Designing a minibinder against glutamate dehydrogenase

Target, bacterial glutamate dehydrogenase: MKKATGRGVFVSGLEVARRANIDVEGARVAVQGFGNVGSEAARLFAGAGARVVAIQDHTATLFNATGIDMKALTAWQTEHKQIAGFPGAETIASDAFWRLEMDILIPAALEGQITRQRAETLTCKLVLEGANGPTYPDADDVLASRGILVVPDVVCNAGGVTVSYFEWVQDMASFFWSEEEINARMDKIMTDAIVHVWEKAAEKTCSLRTAAYIVACERILLARKDRGIYPG

Starting binder: GKFREALRYFFAFALIADDDDEDYREFLNEMEDEAVKEIKKEIEENPDLPDDKKEYLGKFIDLLENPDPDDADELVEVLFKLLN

Predicted complex (target, then binder):
Amino acid sequence: MKKATGRGVFVSGLEVARRANIDVEGARVAVQGFGNVGSEAARLFAGAGARVVAIQDHTATLFNATGIDMKALTAWQTEHKQIAGFPGAETIASDAFWRLEMDILIPAALEGQITRQRAETLTCKLVLEGANGPTYPDADDVLASRGILVVPDVVCNAGGVTVSYFEWVQDMASFFWSEEEINARMDKIMTDAIVHVWEKAAEKTCSLRTAAYIVACERILLARKDRGIYPG
Amino acid sequence: GKFREALRYFFAFALIADDDDEDYREFLNEMEDEAVKEIKKEIEENPDLPDDKKEYLGKFIDLLENPDPDDADELVEVLFKLLN
């Protein structure tokens, strides 16, 4: 359950990176937030060969140009209940996080963290919205004008929604899938969703965010029309 | 606030739909019915809801109660007014 959202960020991020010709191996990844979503996404990107060069939470901003050891940082956080003080990375100023050289940014903490001003100077090629509402609408426009791809929160962090659905199905049928089966089903669902969004964005010549809502709205309207549920 | 997050959750679920999965379709249908019911209740019972939000919520309901996939772009525009 609590790993599902971070896994969805990773799976959707991998698919967009593949389609945009962004190499994840050796990519510099910066993650804001080291809770359930950020820590799992960071771990999975590191496992895929990325260098997680920065982690920020409310207690510290950590930097290591060669990549922060995610296993060691997770153990530190478990013991100390914060990332501050972790000896395997340099502590840098909070605002410096946003000026770091990076390829992939994962905002996984609070809403409204990517302001217009930050969007003007970000160095990344790809933003994976692990948190809800991390990017202001005017910042979105700036990122788009700079050719920075944004995987929107509605699809990027939908792993938790997918697991909620799986729990509902299993409860109704009095049936339990193994963790391996759940992960495989989630990976496929997340991949299919992001592929549909990517294809819709190309068709409509629009952002991934607009495309995601077009796909969702088309499905909702078609489902309601096909049910025959009109003025109820 | 809570309203914007609820909308994102609802549309996130629609986005991950598998059109060929009967259990998923049943769950989505239940969520859609509950969402419409709660929005109508919000419009009727919240005196603090701004007039422009009431207008966009009303349009949102009209589009859902008279569903036509060709109206998806209009629904998206209404949704962005509600989310932003």

All structures and binding outcomes here are predictions from modeling, not measurements.

1. The binder's F27, in helix 2, rests against the target's Y165 and W168. What does F27->L do? Prediction: the binder is expected to bind better, and this becomes the working design. Leucine keeps only W168, while elsewhere binder L28 reaches target I220 and binder D19 pairs with target R219. The gain may come from this resettling more than from leucine itself.

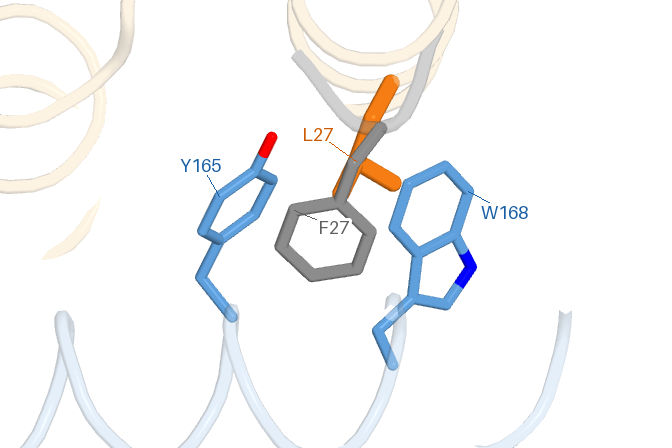
F27->L beside target Y165 and W168, with the old side chain gray, the new one orange and the target's residues blue. These views use one predicted model apiece and draw its polar contacts as dashes; a bond that most other predictions lack is treated as absent in the text.

2. Binder E5 hydrogen-bonds to target N132, L15 nestles among target V154, V155, A212, V215 and A216, and L28 touches target I220 and A223. How does E5->K + L15->I + L28->E fare? Prediction: it is expected to hurt and is dropped. K5 loses contact, I15 gives up V215 and a backbone hydrogen bond to target R219, and E28 trades nonpolar contacts for a salt bridge to R219. Any of these could be responsible.

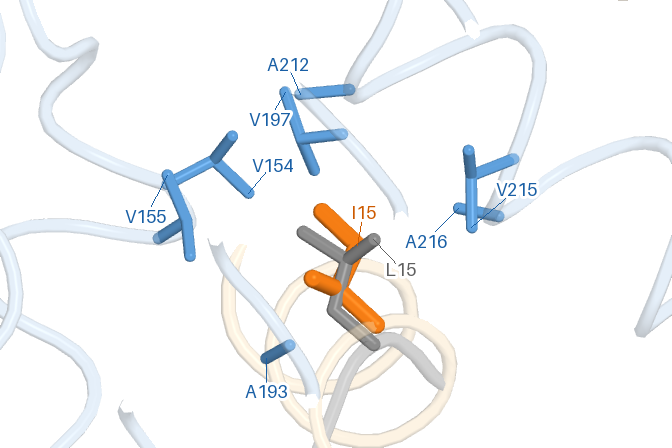
L15->I among target V154, V155, A212, V215 and A216.

3. Binder F10 leans on target I220, while N29 touches target R227 and hydrogen-bonds to the backbone of target A223. What follows from F10->D + N29->E? Prediction: the pair is expected to bind worse and is discarded. D10 only grazes I220, and E29 pairs with R227 but loses A223. A charge beside I220 or the missing hydrogen bond may outweigh the new salt bridge.

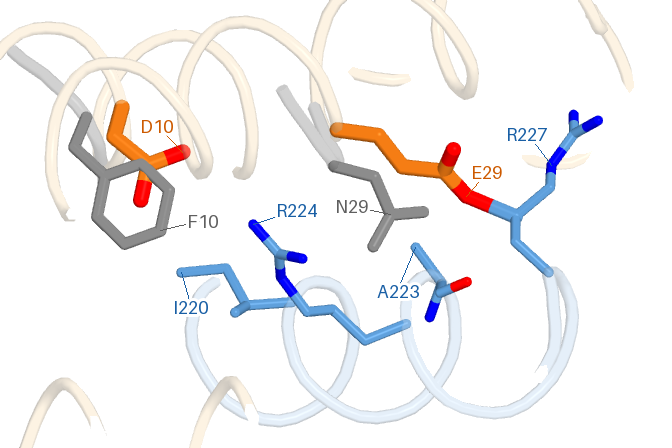
N29->E and F10->D near target I220, A223 and R227.

4. Binder F10 touches target I220, D19 pairs with target R219, V76 meets target Y213, I214 and C217, and N84 brushes target P137. What about F10->A + D19->P + V76->A + N84->Q? Prediction: the set is expected to help, and the working design takes it. A10 loses contact, P19 rests against R219, A76 keeps only Y213, and Q84 still brushes P137. Binder F11 shifts toward target V154 and A212, so smaller side chains may let the helices seat differently, though no substitution is isolated.

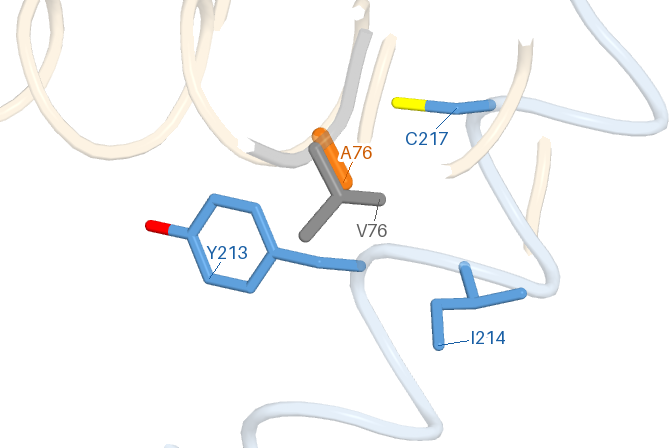
V76->A facing target Y213, I214 and C217.

5. Binder D33 forms salt bridges with target R224 and R227. How does D33->Q compare? Prediction: this substitution is modeled as damaging, so D33 stays. Neutral glutamine hardly reaches either arginine, which suggests that this positive patch favors a negative partner.

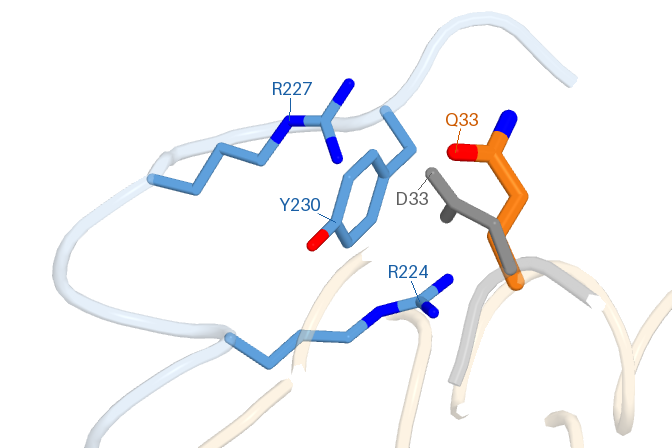
D33->Q near target R224 and R227.

6. Binder A72, in helix 4, sits against target C217 and E218. What does A72->L bring? Prediction: it is expected to be tolerated, without gain, and is not kept. Leucine adds target L221, but binder P67 loses that same residue and P69 loses target L222, so the changes may cancel.

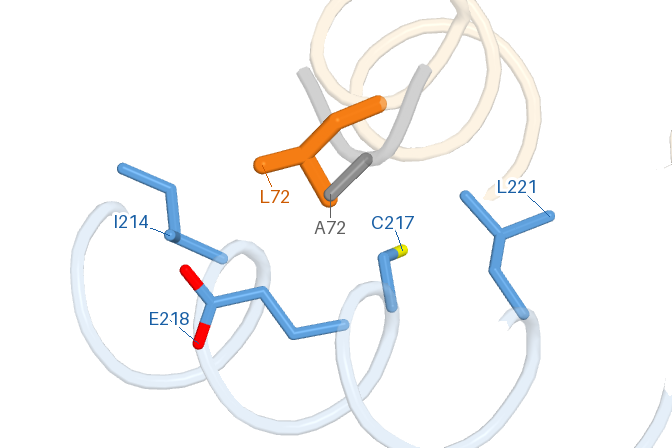
A72->L beside target C217, E218 and L221.

7. Binder I16 touches target V161, T162 and I189, K53 has no lasting contact, and L64 meets target I220 and R224. What comes of I16->V + K53->M + L64->A? Prediction: binding is expected to stay about level, and the working design stands. V16 only skims the target, M53 stays clear, and A64 loses I220 but makes a backbone hydrogen bond to R224. The lost bulk seems dispensable in this combination.

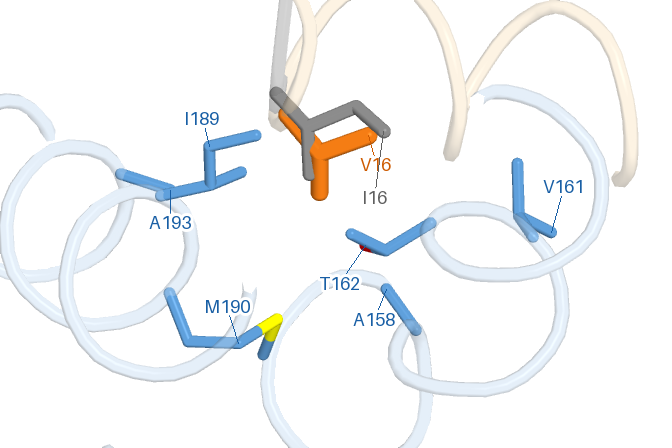
I16->V near target V161, T162 and I189.

8. In binder helix 2, L27 touches target Y165 and W168, N29 hydrogen-bonds to target A223 and R224, E32 pairs with R224, and D33 with both R224 and target R227. How does L27->Y + N29->D + E32->Y + D33->E do? Prediction: the variant is expected to bind worse and is set aside. Y27 keeps both aromatic neighbors and D29 pairs with both arginines, but the A223 hydrogen bond goes, and Y32 and E33 lose R224. The placement of these polar groups probably matters as well as their charge.

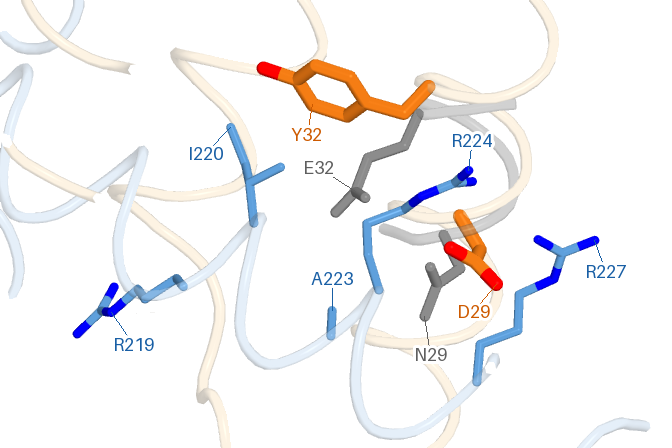
N29->D and E32->Y around target I220, A223, R224 and R227.

9. Binder Y9 and I16 share target V161, while P67 and L75 share target L221. What is the effect of Y9->Q + I16->V + P67->A + L75->M? Prediction: the set is expected to be tolerated and is not adopted. Q9 and V16 leave V161, A67 leaves L221, and M75 keeps L221 but loses target I220. New contacts, such as binder F11 with I220, may compensate.

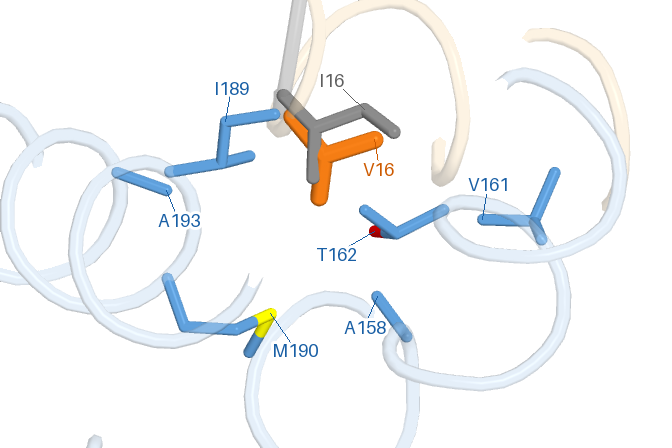
I16->V beside target V161, T162 and I189.

10. Binder I16 still meets target V161, T162 and I189, and L27 meets target Y165 and W168. Where does I16->V + L27->F lead? Prediction: little change in binding is expected, so neither is kept. V16 makes only glancing contact, and F27 touches the same rings as leucine. Leucine's advantage in round 1 may therefore depend on the surrounding sequence.

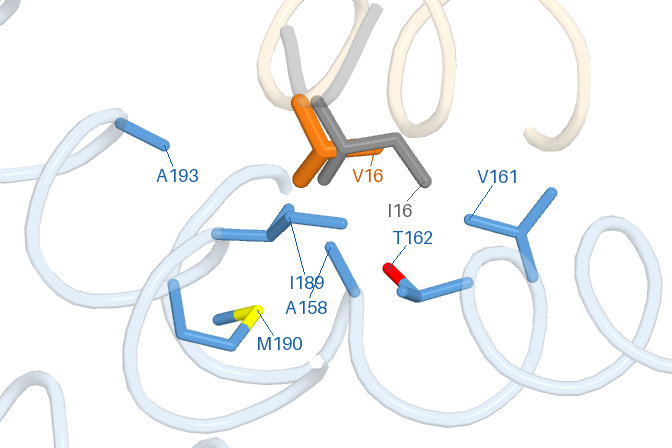
I16->V with target A158, T162, I189, M190 and A193.

11. Binder F11 lies against target V154, A212, Y213 and A216, and L27 against target Y165 and W168. How does F11->L + L27->Y turn out? Prediction: the pair is expected to be advantageous and joins the working design. L11 keeps all but A212, and Y27 holds both rings. Binder E26 gains W168, and F80 gains target R209 and T210. Leucine may fit this nonpolar patch more easily, but the credit cannot be divided.

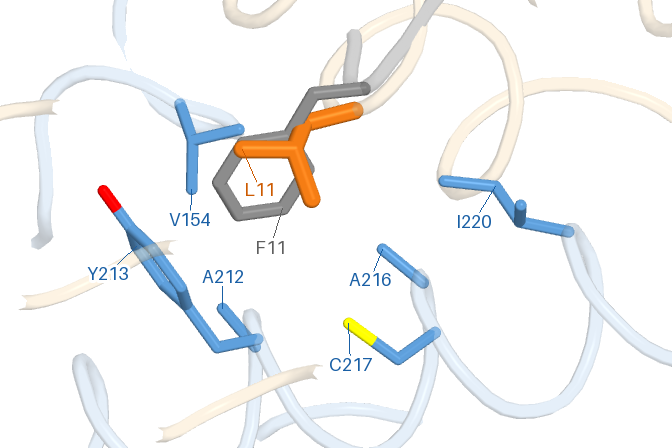
F11->L against target V154, A212, Y213 and A216.

12. Binder D73 pairs with target K204, and L75 touches target C217 and L221. What happens with D73->E + L75->E? Prediction: the pair is expected to be neutral and is left out. E73 keeps the salt bridge and adds target I214, while E75 retains leucine's partners, perhaps through the nonpolar stem of its side chain.

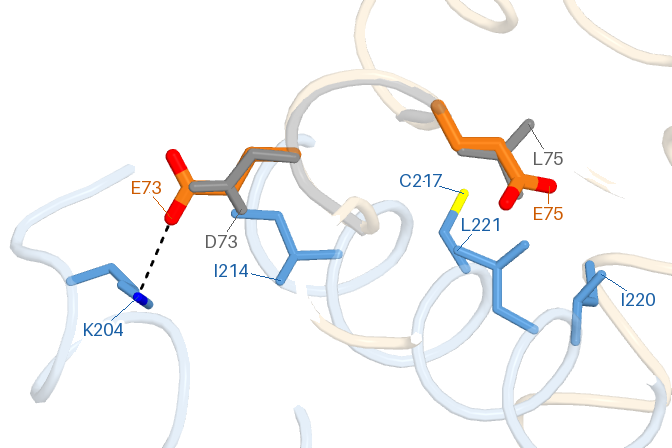
L75->E and D73->E near target K204, I214, C217 and L221.

13. Binder D33 pairs with target R224 and R227, and E65 grazes target I229. What does D33->T + E65->W do? Prediction: it is expected to hurt, and the working design is unchanged. W65 reaches target P231, but T33 loses both arginines, and binder N29 loses its hydrogen bonds to target A223 and R224. Given round 5, the missing charge at 33 is the likely cause.

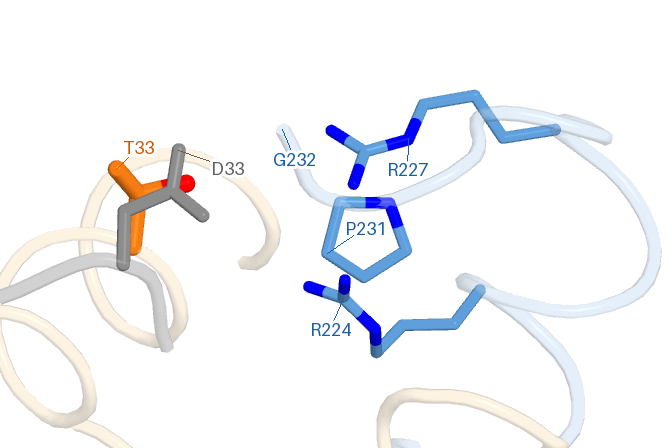
D33->T near target R224 and R227.

14. Binder L15 occupies the pocket of target V154, V155, A212, V215 and A216. How does L15->F fit? Prediction: the binder is expected to bind worse, so leucine remains. The ring reaches target A193 and V197 but leaves V154, V215 and A216. Its size and flat shape probably suit the pocket less well.

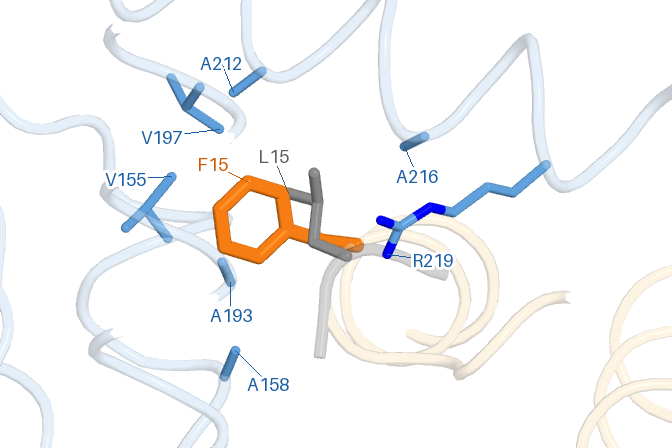
L15->F among target V155, A193, V197, A212 and A216.

15. Binder L15 sits in that pocket, I16 touches target T162 and I189, and E65 brushes target I229. What about L15->A + I16->V + E65->D? Prediction: the set is expected to be tolerated but is not carried forward. A15 keeps only its backbone hydrogen bond to target R219, V16 meets I189 and target A193, and D65 loses contact. New contacts from binder A17 and L28 to R219 may offset the emptied pocket.

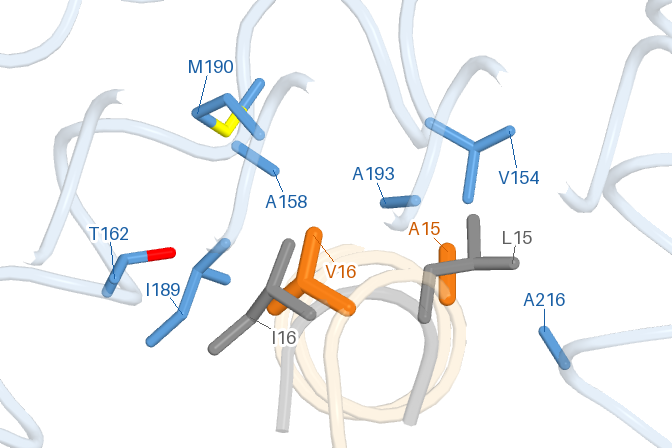
L15->A and I16->V near target V154, I189, A193 and A216.

16. Binder L15 fills its pocket, E32 and D73 pair with target R224 and K204 respectively, and F80 touches target R209, T210 and Y213. How does L15->F + E32->Y + D73->S + F80->W compare? Prediction: the combination is modeled as damaging and is dropped. Both salt bridges vanish, and W80 keeps only Y213. F15 retains the pocket contacts here, yet it is expected to hurt on its own, so the losses may have several sources.

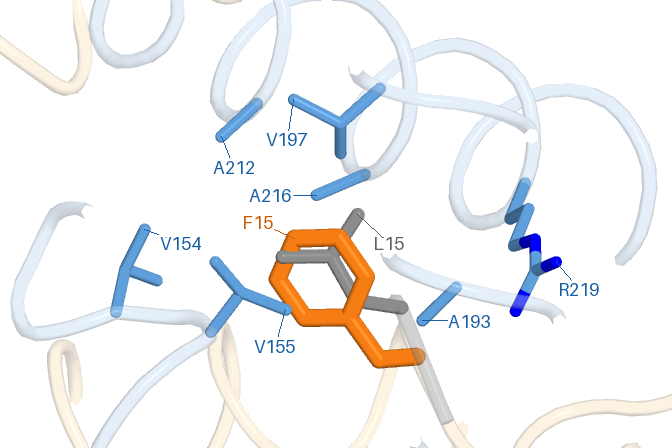
L15->F with target V154, V155, A193, A212 and A216.

17. Binder A12 touches target V161, F13 touches V161 and target Y165, and the backbone of Y24 hydrogen-bonds to Y165. What results from A12->N + F13->M + Y24->A? Prediction: the set is expected to help and becomes the working design. N12 hydrogen-bonds to target N157 and the backbone of target V154, and adds target A158. M13 keeps both partners, and A24 keeps its hydrogen bond while settling against Y165. Asparagine's polar contacts are a plausible reason, though it is never tried alone.

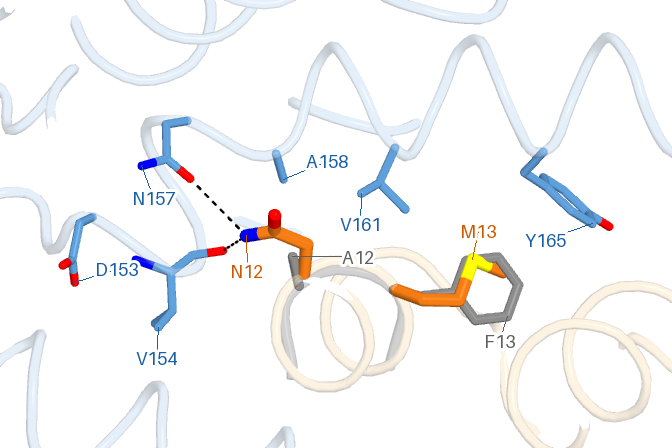
A12->N and F13->M beside target V154, N157, A158, V161 and Y165.

The best design carries the substitutions of rounds 1, 4, 11 and 17, with tyrosine replacing leucine at 27. It is predicted to bind far better than the start, through a confidently modeled interface.

Final binder: GKFREALRYALNMALIADPDDEDAREYLNEMEDEAVKEIKKEIEENPDLPDDKKEYLGKFIDLLENPDPDDADELAEVLFKLLQ

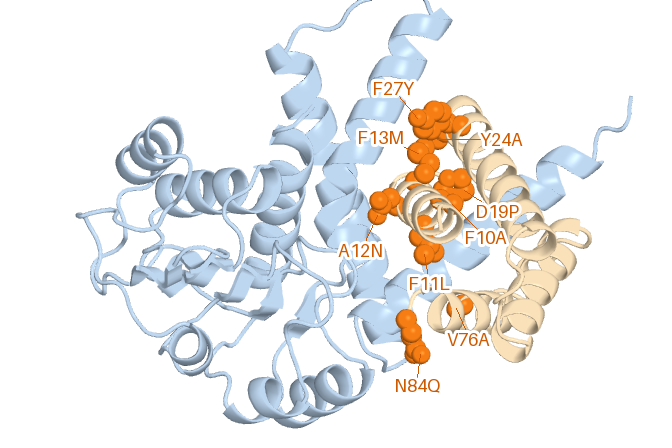
The final complex, with the target pale blue, the binder pale orange and side chains that differ from the start as orange spheres.

For this target, the predictions favor moderate-sized nonpolar side chains on binder helix 1: leucine at 11 against target V154 and Y213, leucine at 15 in the neighboring pocket, and methionine at 13 against target V161 and Y165. The best design also has asparagine at 12, bonding to target V154 and N157, and alanine at 10, 24 and 76, although all of these except L15 enter in groups. Target Y165 and W168 accept leucine, phenylalanine or tyrosine at binder 27, depending on context.

At target R224 and R227, the predictions favor aspartate at binder 33, the clearest preference for a charge, supported by glutamate at 32 and hydrogen-bonding asparagine at 29. Binder helix 4 covers target Y213, C217 and L221 and appears more forgiving at 72 and 75. The predictions argue against phenylalanine at 15 and a neutral residue at 33 and, less firmly, against tyrosine at 32 or trading the contacts of L28 and N29 for extra salt bridges.